Designing a minibinder against a Radiobacillus DinB family protein

The target is a DinB family protein from Radiobacillus, or possibly one domain of it, and the binder is a helical miniprotein of 86 residues. Every structure and binding effect described here comes from prediction, and none from measurement.

Target sequence: MISSLEIYKKQRMYSWNKEGWFVPLSLSLEGLGATDAAWKPPQGGNTIWQMVNHMNYWNERILLGLNGKSYVSNLPNEDTFGDPGHAEDTSGWSDTLKRTHRIANEIEKMLDELTEEELQVLPVYKDLSEWMMHDAYHTGQIVLLRKLQGSWPMKRG

Starting binder: SRSAESIQAIQQRYLDDFRENSPEFPPRAQEEAALYIFQAVRRAPSEELQRQLSEALRELLASGADFSGLSDEQYQEVLRAARAGQ

The predicted pose of the binder on its target:
């Protein structure tokens, strides 16, 4: 029998940087520049950059909760996606990705330092099982958009 | 023991954050804080922490936090938790 903490640590690994049944978030963003991140789908919808902003926002909120603090959003959901990005804003895209990597590393560190007992008494505990699906959901959208825009490596399929 | 120490530390950290930041909380954040604090009073490993958590819950009740989603029985439990440590 494995604990909730062991399950969540494994789910973070496969959601962030290890390929199992699907491509993890870090690999879905590999080789993607600002132009493709800011690419607007022809029929509407969020850009890849907006999807990353949205995940960074919620993952930062979860990190607050893992640190024992209030984590309830003070933004409407649509505002969490932020600016669609700009094709020539290479430094802005780089900063966005640095934030993504920092948050992922901090979440991994927090989960590695917590015990199951500590995890279960955190205010955020009740939301963790649902949260674990969030990055994978948007990663699927990112891979699809990269296929549609032609920025997905052909060898991956 | 270790269980009680872990619960004490986690609840204390949350209470400290609440007291520093709660005047800025939007209504939804106030509701979430109230629900956690209510449950935390019941699990508090020390009487001092229980008293402090009950005081924080009383502050939220005075500020108009919304408990209308609770049954009458649940709301009476919230009131009892707010009185704990008085």
């Amino acid at each position: 029998m494995i604990s909730s903490l062991e399950i969540y640590k494994k789910q973070r690994m496969y959601s962030w940087n290890k390929e199992g049944w699907f491509v993890p978030l870090s690999l879905s963003l590999e080789g993607l520049g600002a132009t493709d991140a800011a690419w607007k789908p022809p029929q509407g919808g969020n850009t890849i950059w907006q999807m990353v902003n949205h995940m960074n926002y919620w993952n930062e909120r979860i990190l607050l909760g893992l640190n024992g603090k209030s984590y309830v959003s003070n933004l409407p959901n649509e505002d969490t996606f932020g600016d669609p990005g700009h094709a020539e804003d290479t430094s802005g895209w780089s900063d966005t990705l640095k934030r993504t990597h920092r948050i992922a590393n901090e979440i991994e560190k927090m989960l590695d330092e917590l015990t199951e007992e500590e995890l279960q008494v955190l205010p955020v505990y009740k939301d963790l099982s649902e949260w674990m699906m969030h990055d994978a959901y948007h990663t699927g959208q990112i891979v699809l958009l990269r296929k549609l825009q032609g920025s997905w490596p052909m060898k991956r399929g | 023991s270790r269980s009680a120490e872990s619960i004490q530390a986690i609840q204390q950290r949350y209470l400290d954050d609440f007291r520093e930041n709660s005047p800025e909380f939007p209504p939804r954040a106030q509701e979430e804080a109230a629900l956690y604090i209510f449950q935390a009073v019941r699990r508090a490993p020390s009487e001092e922490l229980q008293r402090q958590l009950s005081e924080a819950l009383r502050e939220l009740l005075a500020s108009g936090a919304d408990f209308s989603g609770l049954s009458d029985e649940q709301y009476q439990e919230v009131l009892r938790a707010a009185r704990a440590g008085q």

The site has two parts. One is a loop stretch of the target, from Gly68 to Asn74, that follows the helical Asn67. The other is a largely helical patch comprising Glu117, Glu118, Gln120, Val121, Leu122, Pro123 and Lys126. The starting binder meets them with helix 1, helix 2 and the loop between the two. Each design below edits the template, meaning the best design so far, and is compared with it. Edits always refer to binder residues.

1. The binder's loop residue Pro26 rests on the target's Asn74, while Glu47, in helix 3, has no steady contact with the target. Is predicted binding worse or better with P26S/E47P?

Result: Better, and this design becomes the template. Ser26 only grazes the target's Ser73, and Pro47 stays out of the interface, but the binder's Arg43 gains a hydrogen bond to the backbone of the target's Gln120. Moving a rigid proline from one place to another may let the helices settle differently, though neither edit can be credited alone.

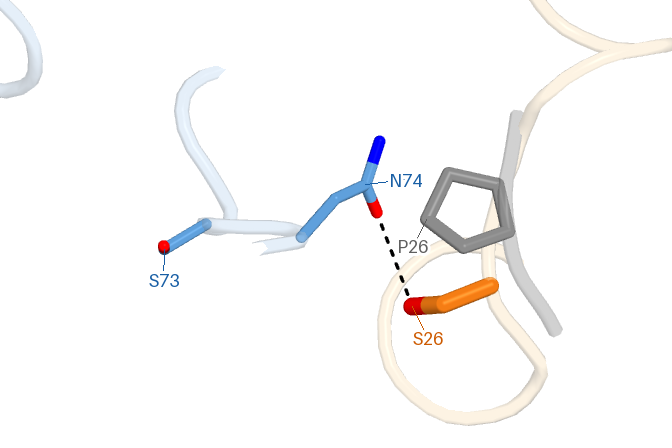
P26S near the target's Ser73 and Asn74, with the old side chain gray, the new one orange and target residues blue. These views use one predicted model apiece and draw its polar contacts as dashes; the discussion ignores those that don't recur across predictions.

2. Ala29, in binder helix 2, lies against the target's Val72. Does A29V weaken predicted binding?

Result: Yes, greatly, and the template stays. The variant has no reliably modelled position on the target. Valine branches close to its backbone and is less comfortable in a helix than alanine, so it may crowd Val72 or disturb helix 2.

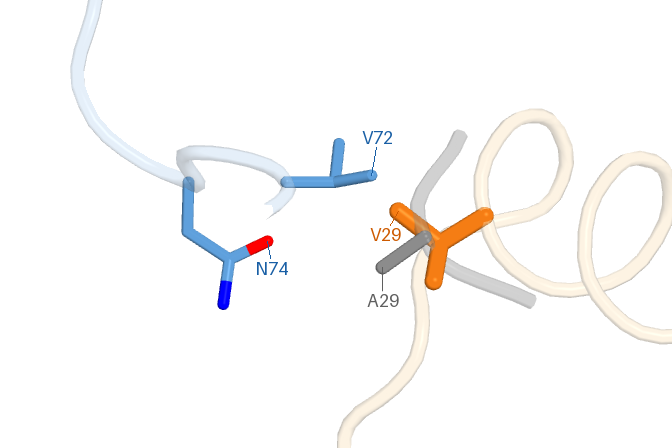
A29V beside the target's Val72 and Asn74.

3. Gln11 and Glu24 both belong to binder helix 1, and neither touches the target consistently. How would you characterise the impact of Q11M/E24R on the modelled bound state?

Result: The bound state is predicted to be stabilised, and both edits are carried forward. Neither new side chain makes a steady contact, and the binder's Arg28 even loses its packing on the target's Val72. The contacts do not explain this gain.

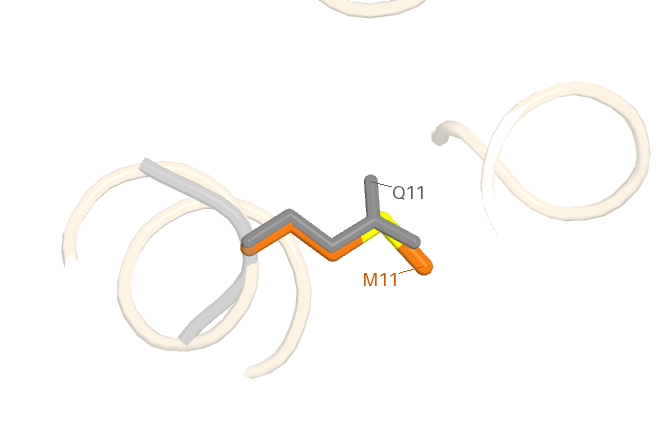
Q11M, with no target residue near enough to be drawn.

4. Asp17, in binder helix 1, packs against the target's Lys69 and hydrogen-bonds to the backbone of Ser70. State how D17S alters the predicted interaction between binder and target.

Result: The predicted interaction is diminished, so the template is unchanged. Ser17 keeps both contacts, but packing is lost elsewhere: binder Tyr14 from target Gly68, binder Phe25 from target Ser70, and binder Glu32 from target Val72. The smaller side chain may shift the binder along the loop, with nothing in this template to make up the loss.

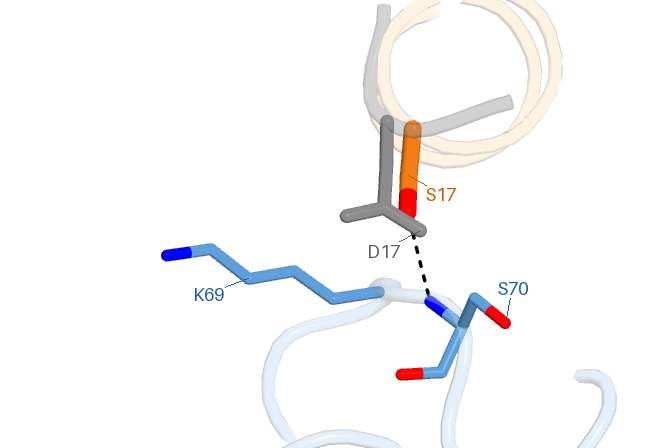
D17S with the target's Lys69 and Ser70.

5. Tyr14, in binder helix 1, bridges the two parts of the site by touching the target's Gly68, Lys69 and Pro123. Arg28, in helix 2, merely brushes the target's Val72. True or false: the Y14W/R28Y variant is predicted to bind less tightly than the template.

Result: True, and the edits are dropped. Tyr28 does pack on Val72, but Trp14 keeps only Pro123. The larger indole ring may fit poorly beside the loop, although the paired edits leave the cause uncertain.

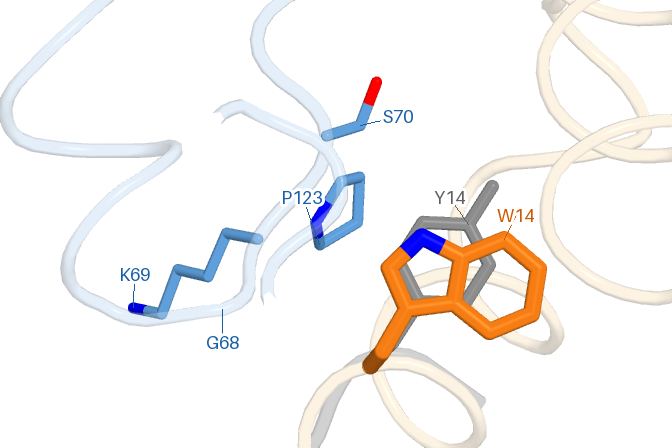
Y14W among the target's Gly68, Lys69, Ser70 and Pro123.

6. In the template, binder Asp17 still contacts the target's Lys69 and the Ser70 backbone, and binder Ala29 still sits on the target's Val72. With D17S/A29E, is binding expected to be worse or better?

Result: Better, making this the new template. Glu29 hydrogen-bonds to the backbone of the target's Ser73. Ser17 stays on Lys69 and now bonds to both the backbone and the side chain of Ser70. The binder's Phe18 backbone and Asn21 also bond to Ser70, and Tyr14 packs against it. The packing lost in design 4 is lost here too, but a polar network takes its place. Since the two designs differ only by A29E, the glutamate appears to tip the balance, probably by reaching exposed loop backbone that alanine and valine side chains cannot bond with.

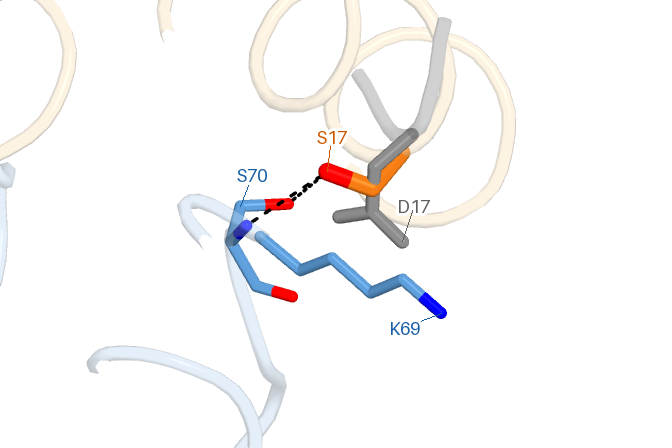
D17S next to the target's Lys69 and Ser70.

7. In binder helix 1, Ile7 packs on the target's Glu117 and Val121, and Arg13 hydrogen-bonds to the backbone of Asn67. The binder's Asn21 bonds to the target's Ser70 and leans on Val72. Does I7S/R13E/N21I weaken the computed binding?

Result: Yes, by a wide margin, and the template is kept. No trustworthy complex emerges. Serine gives up hydrophobic surface, glutamate cannot donate a hydrogen bond to a backbone carbonyl as arginine can, and isoleucine has no polar group for Ser70. Any of these could be responsible.

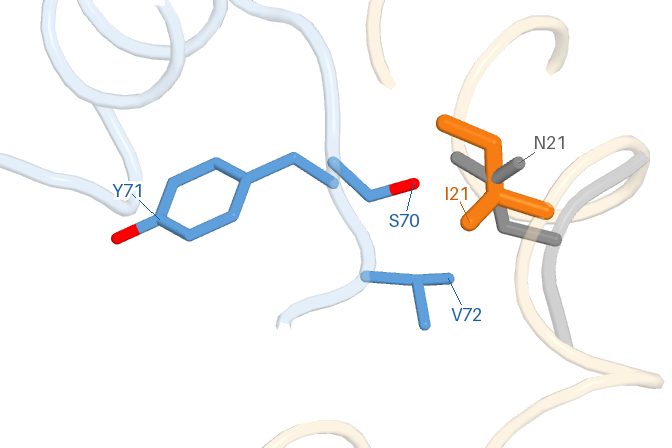
N21I, overlaid on the template's pose, with the target's Ser70, Tyr71 and Val72.

8. Tyr36, in binder helix 2, hydrogen-bonds to the backbone of the target's Val121 and packs on Pro123. Arg43, further along that helix, now only skims the target's Gln120 and Val121. What impact would you expect Y36F/R43F to have on the bound state?

Result: The bound state is predicted to be strongly destabilised, and neither edit is adopted. The binder's placement becomes uncertain. Phenylalanine lacks the hydroxyl through which Tyr36 bonds to the backbone, a plausible cause, but the loss of charge at position 43 may also matter.

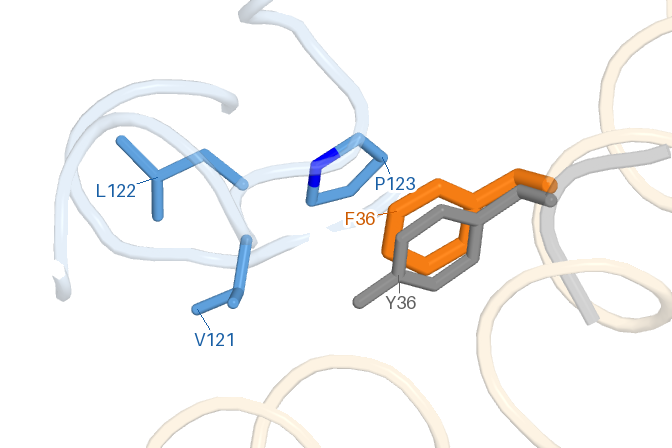
Y36F, superimposed on the template's pose, near the target's Val121, Leu122 and Pro123.

9. Binder Ile10, in helix 1, nestles against the target's Glu118, Val121 and Leu122. In the same helix, Phe18 bonds through its backbone to the target's Ser70, while Glu32, in helix 2, packs against the target's Lys126 and forms a salt bridge with it. State how I10L/F18R/E32K changes the modelled interaction.

Result: The modelled interaction is greatly diminished, and the template stands. With no dependable structure, the reason can only be inferred. Lys32 would bring a positive charge up to Lys126 in place of the salt bridge, and Arg18 removes an aromatic ring that may support the binder's fold. This design cannot separate the edits.

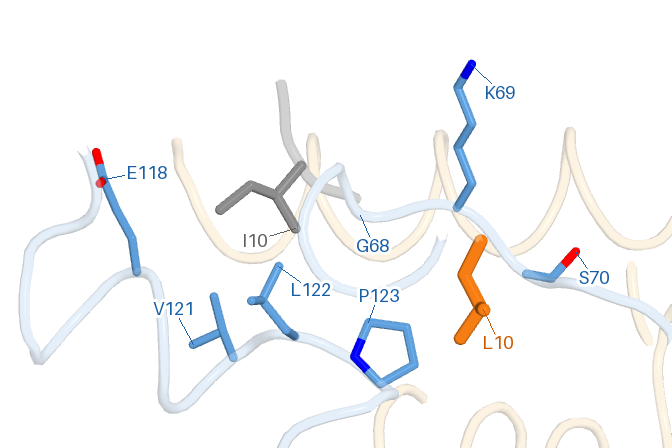
I10L, placed on the template's pose, with target residues including Glu118, Val121 and Leu122.

10. Binder Tyr14 now packs on the target's Ser70 and Pro123, and its backbone hydrogen-bonds to that of Gly68. True or false: Y14F is expected to bind the target less tightly than the template does.

Result: True, and much less tightly, so tyrosine is retained. Phe14 keeps just a glancing contact with Pro123. The binder's Ser17 loses its packing on the target's Lys69 and part of its bonding to Ser70, although binder Met11 reaches the target's Val121. The edit removes only a hydroxyl, which suggests that this group helps seat the ring against the loop. How it does so is unclear, because the bond to Gly68 was made by the backbone.

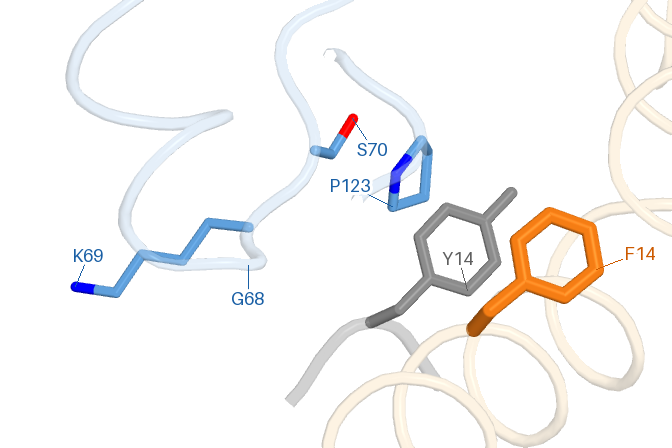
Y14F with the target's Gly68, Lys69, Ser70 and Pro123.

11. Binder Ile7 covers the target's Glu117 and Val121, and binder Arg13 reaches the backbone of the target's Asn67. Is predicted binding worse or better with I7H/R13N?

Result: Far worse, leaving the template as it was. The variant cannot be positioned with confidence. Histidine is more polar than isoleucine, and asparagine may be too short to reach Asn67. Design 7 also changed both positions, so one or both probably matter, but neither has been tested alone.

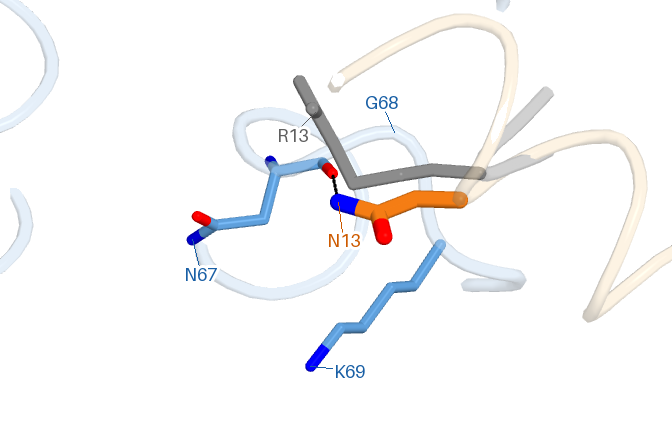
R13N near the target's Asn67, Gly68 and Lys69.

12. The backbone of binder Phe18 bonds to the target's Ser70, and the side chain of binder Glu29 bonds to the backbone of the target's Ser73. Does F18T/E29N weaken binding in the prediction?

Result: Yes, severely, and both edits are discarded. The prediction settles on no clear binding arrangement. Asparagine is shorter than glutamate and uncharged, so it may fail to hold Ser73. Threonine could make the same backbone bond as phenylalanine, so any harm at position 18 more likely comes through the shape or stability of the binder.

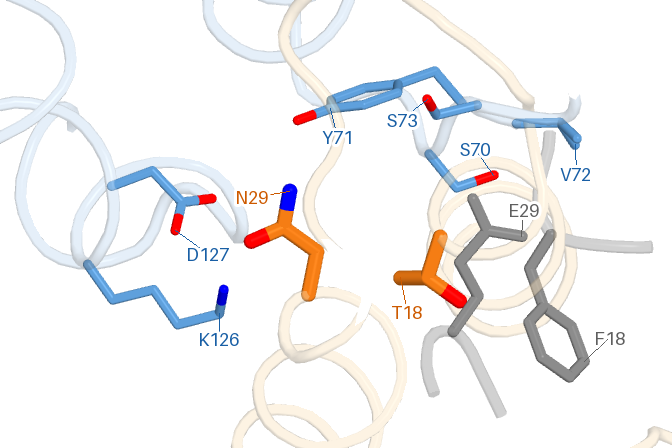
E29N and F18T, laid over the template's pose, with the target's Ser70 to Ser73, Lys126 and Asp127.

13. Binder Ile10 sits against the target's Val121, Leu122 and Glu118. How would you characterise the effect of I10N on the computed bound state?

Result: The computed bound state is heavily destabilised, and the template remains. No convincing complex is found. This single edit puts a polar amide against a largely hydrophobic patch, where it would probably shed water without finding good hydrogen-bond partners.

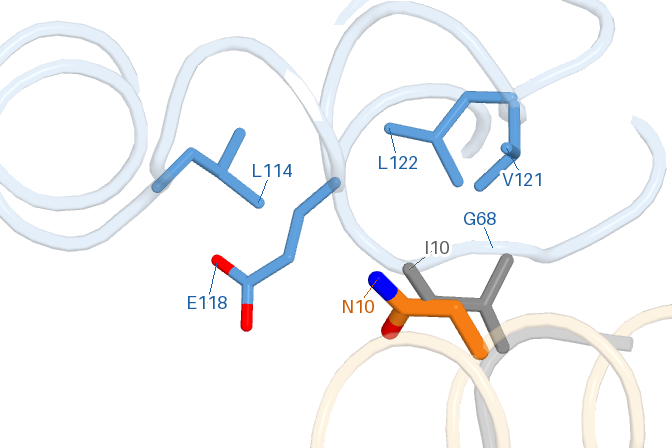
I10N among the target's Gly68, Leu114, Glu118, Val121 and Leu122.

14. Phe25, in the binder's loop, packs on the target's Val72. State what F25L does to the predicted interaction.

Result: The predicted interaction is enhanced, and Leu25 enters the template. Leucine only lightly touches the target's Tyr71 and Val72, and some hydrogen bonds from binder Ser17 and Phe18 to the target's Ser70 disappear. A smaller hydrophobic side chain may sit more easily between the two loops, but the contacts themselves do not account for the improvement.

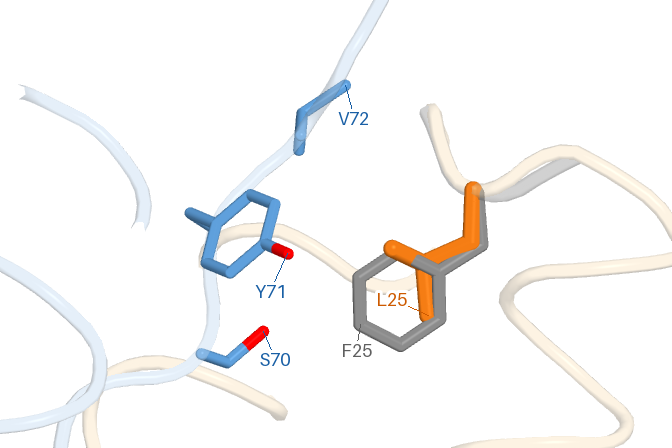
F25L beside the target's Ser70, Tyr71 and Val72.

15. Binder Ile10 packs on the target's Glu118, Val121 and Leu122, whereas Gln30 in helix 2 and Gln50 in helix 3 make no lasting target contact. True or false: I10L/Q30L/Q50A is predicted to bind less tightly than the template.

Result: False; it is predicted to bind more tightly and becomes the template. Leu10 keeps Glu118 and Leu122, while Leu30 and Ala50 stay clear of the target. Binder Arg13 now packs on target Lys69, binder Leu25 packs on target Val72, and binder Glu29 bonds to target Asn74, although binder Glu32 no longer packs on target Lys126. Leucine and alanine both suit helices and may steady the binder, but no edit is isolated. Leucine is evidently tolerated at position 10 here, which points to F18R or E32K as the likelier trouble in design 9.

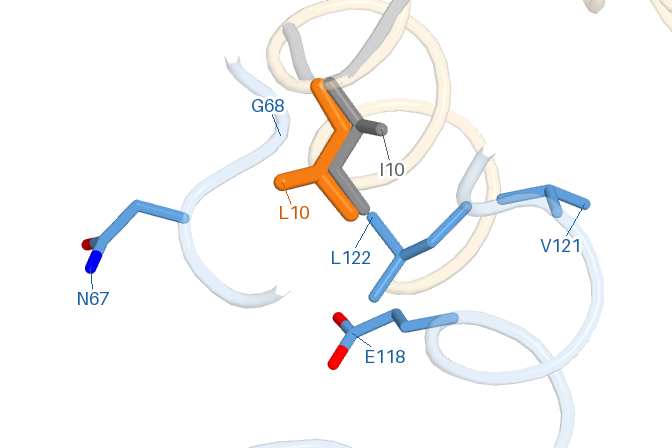
I10L with the target's Asn67, Gly68, Glu118, Val121 and Leu122.

16. Near the start of binder helix 1, Ser3 hydrogen-bonds to the target's Glu117, and Ser6 to the target's Glu118. Is modelled binding worse or better with S3Y/S6I?

Result: Much worse, so the serines stay. The variant has no well-defined placement. A small hydroxyl-bearing side chain is a natural partner for a nearby carboxylate, whereas isoleucine cannot donate that bond and tyrosine holds its hydroxyl much further out. Either change could explain the loss.

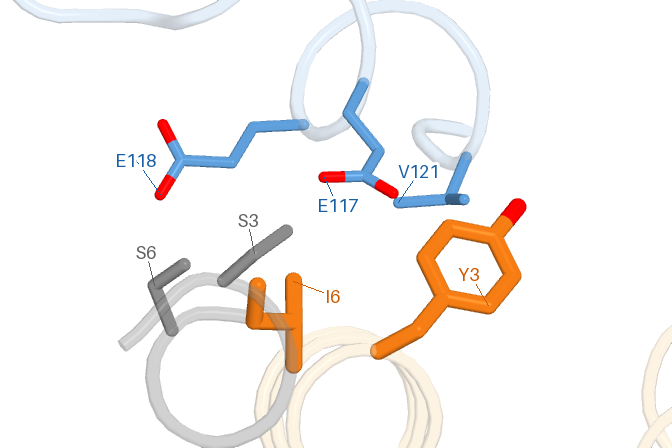
S6I and S3Y near the target's Glu117, Glu118 and Val121.

The best design overall is design 15, which carries I10L/Q11M/D17S/E24R/F25L/P26S/A29E/Q30L/E47P/Q50A. It is predicted to bind far better than the starting binder, and its interface is modelled with confidence.

Final binder: SRSAESIQALMQRYLDSFRENSPRLSPRELEEAALYIFQAVRRAPSPELARQLSEALRELLASGADFSGLSDEQYQEVLRAARAGQ

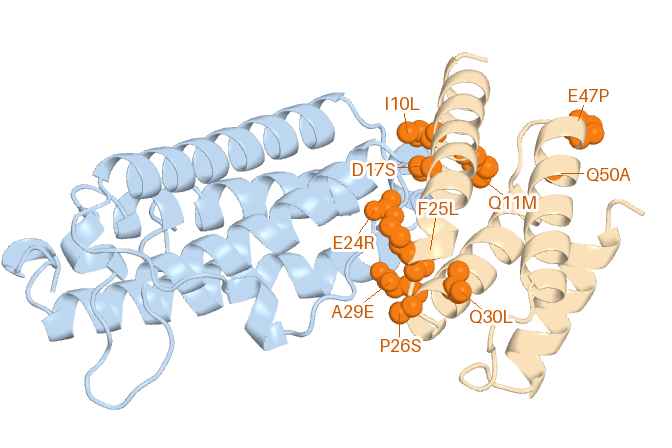
The whole final complex, with the target pale blue, the binder pale orange and side chains that differ from the start shown as orange spheres.

On the target's helical patch, the predictions favor a hydrophobic centre with polar edges. The binder's Ile7, Leu10 and Met11 together cover the target's Val121, Leu122 and neighbouring glutamates, and position 10 accepts isoleucine or leucine but not asparagine. At the edges, binder Ser3 and Ser6 bond to target Glu117 and Glu118, while binder Tyr36 and Arg43 bond to the backbone of target Val121 and Gln120. Tyrosine is favored at binder position 14, between the target's Pro123 and the loop.

Along that loop, the predictions favor side chains that can bond to exposed backbone: binder Arg13 for target Asn67, binder Ser17 and Asn21 for target Ser70, and binder Glu29 for target Ser73, with a further bond to Asn74. Ser17 appears in an improved design only alongside Glu29. Beside the target's Val72, leucine is preferred to phenylalanine at binder position 25.

The clearest things to avoid, each from a single edit, are asparagine at binder position 10, phenylalanine at 14 and valine at 29. Combined edits also caution, less specifically, against bulky replacements for the binder's Ser3 and Ser6, polar residues at 7, tryptophan at 14, loss of Arg13, Phe18, Asn21 or the Tyr36 hydroxyl, and a positive charge facing the target's Lys126.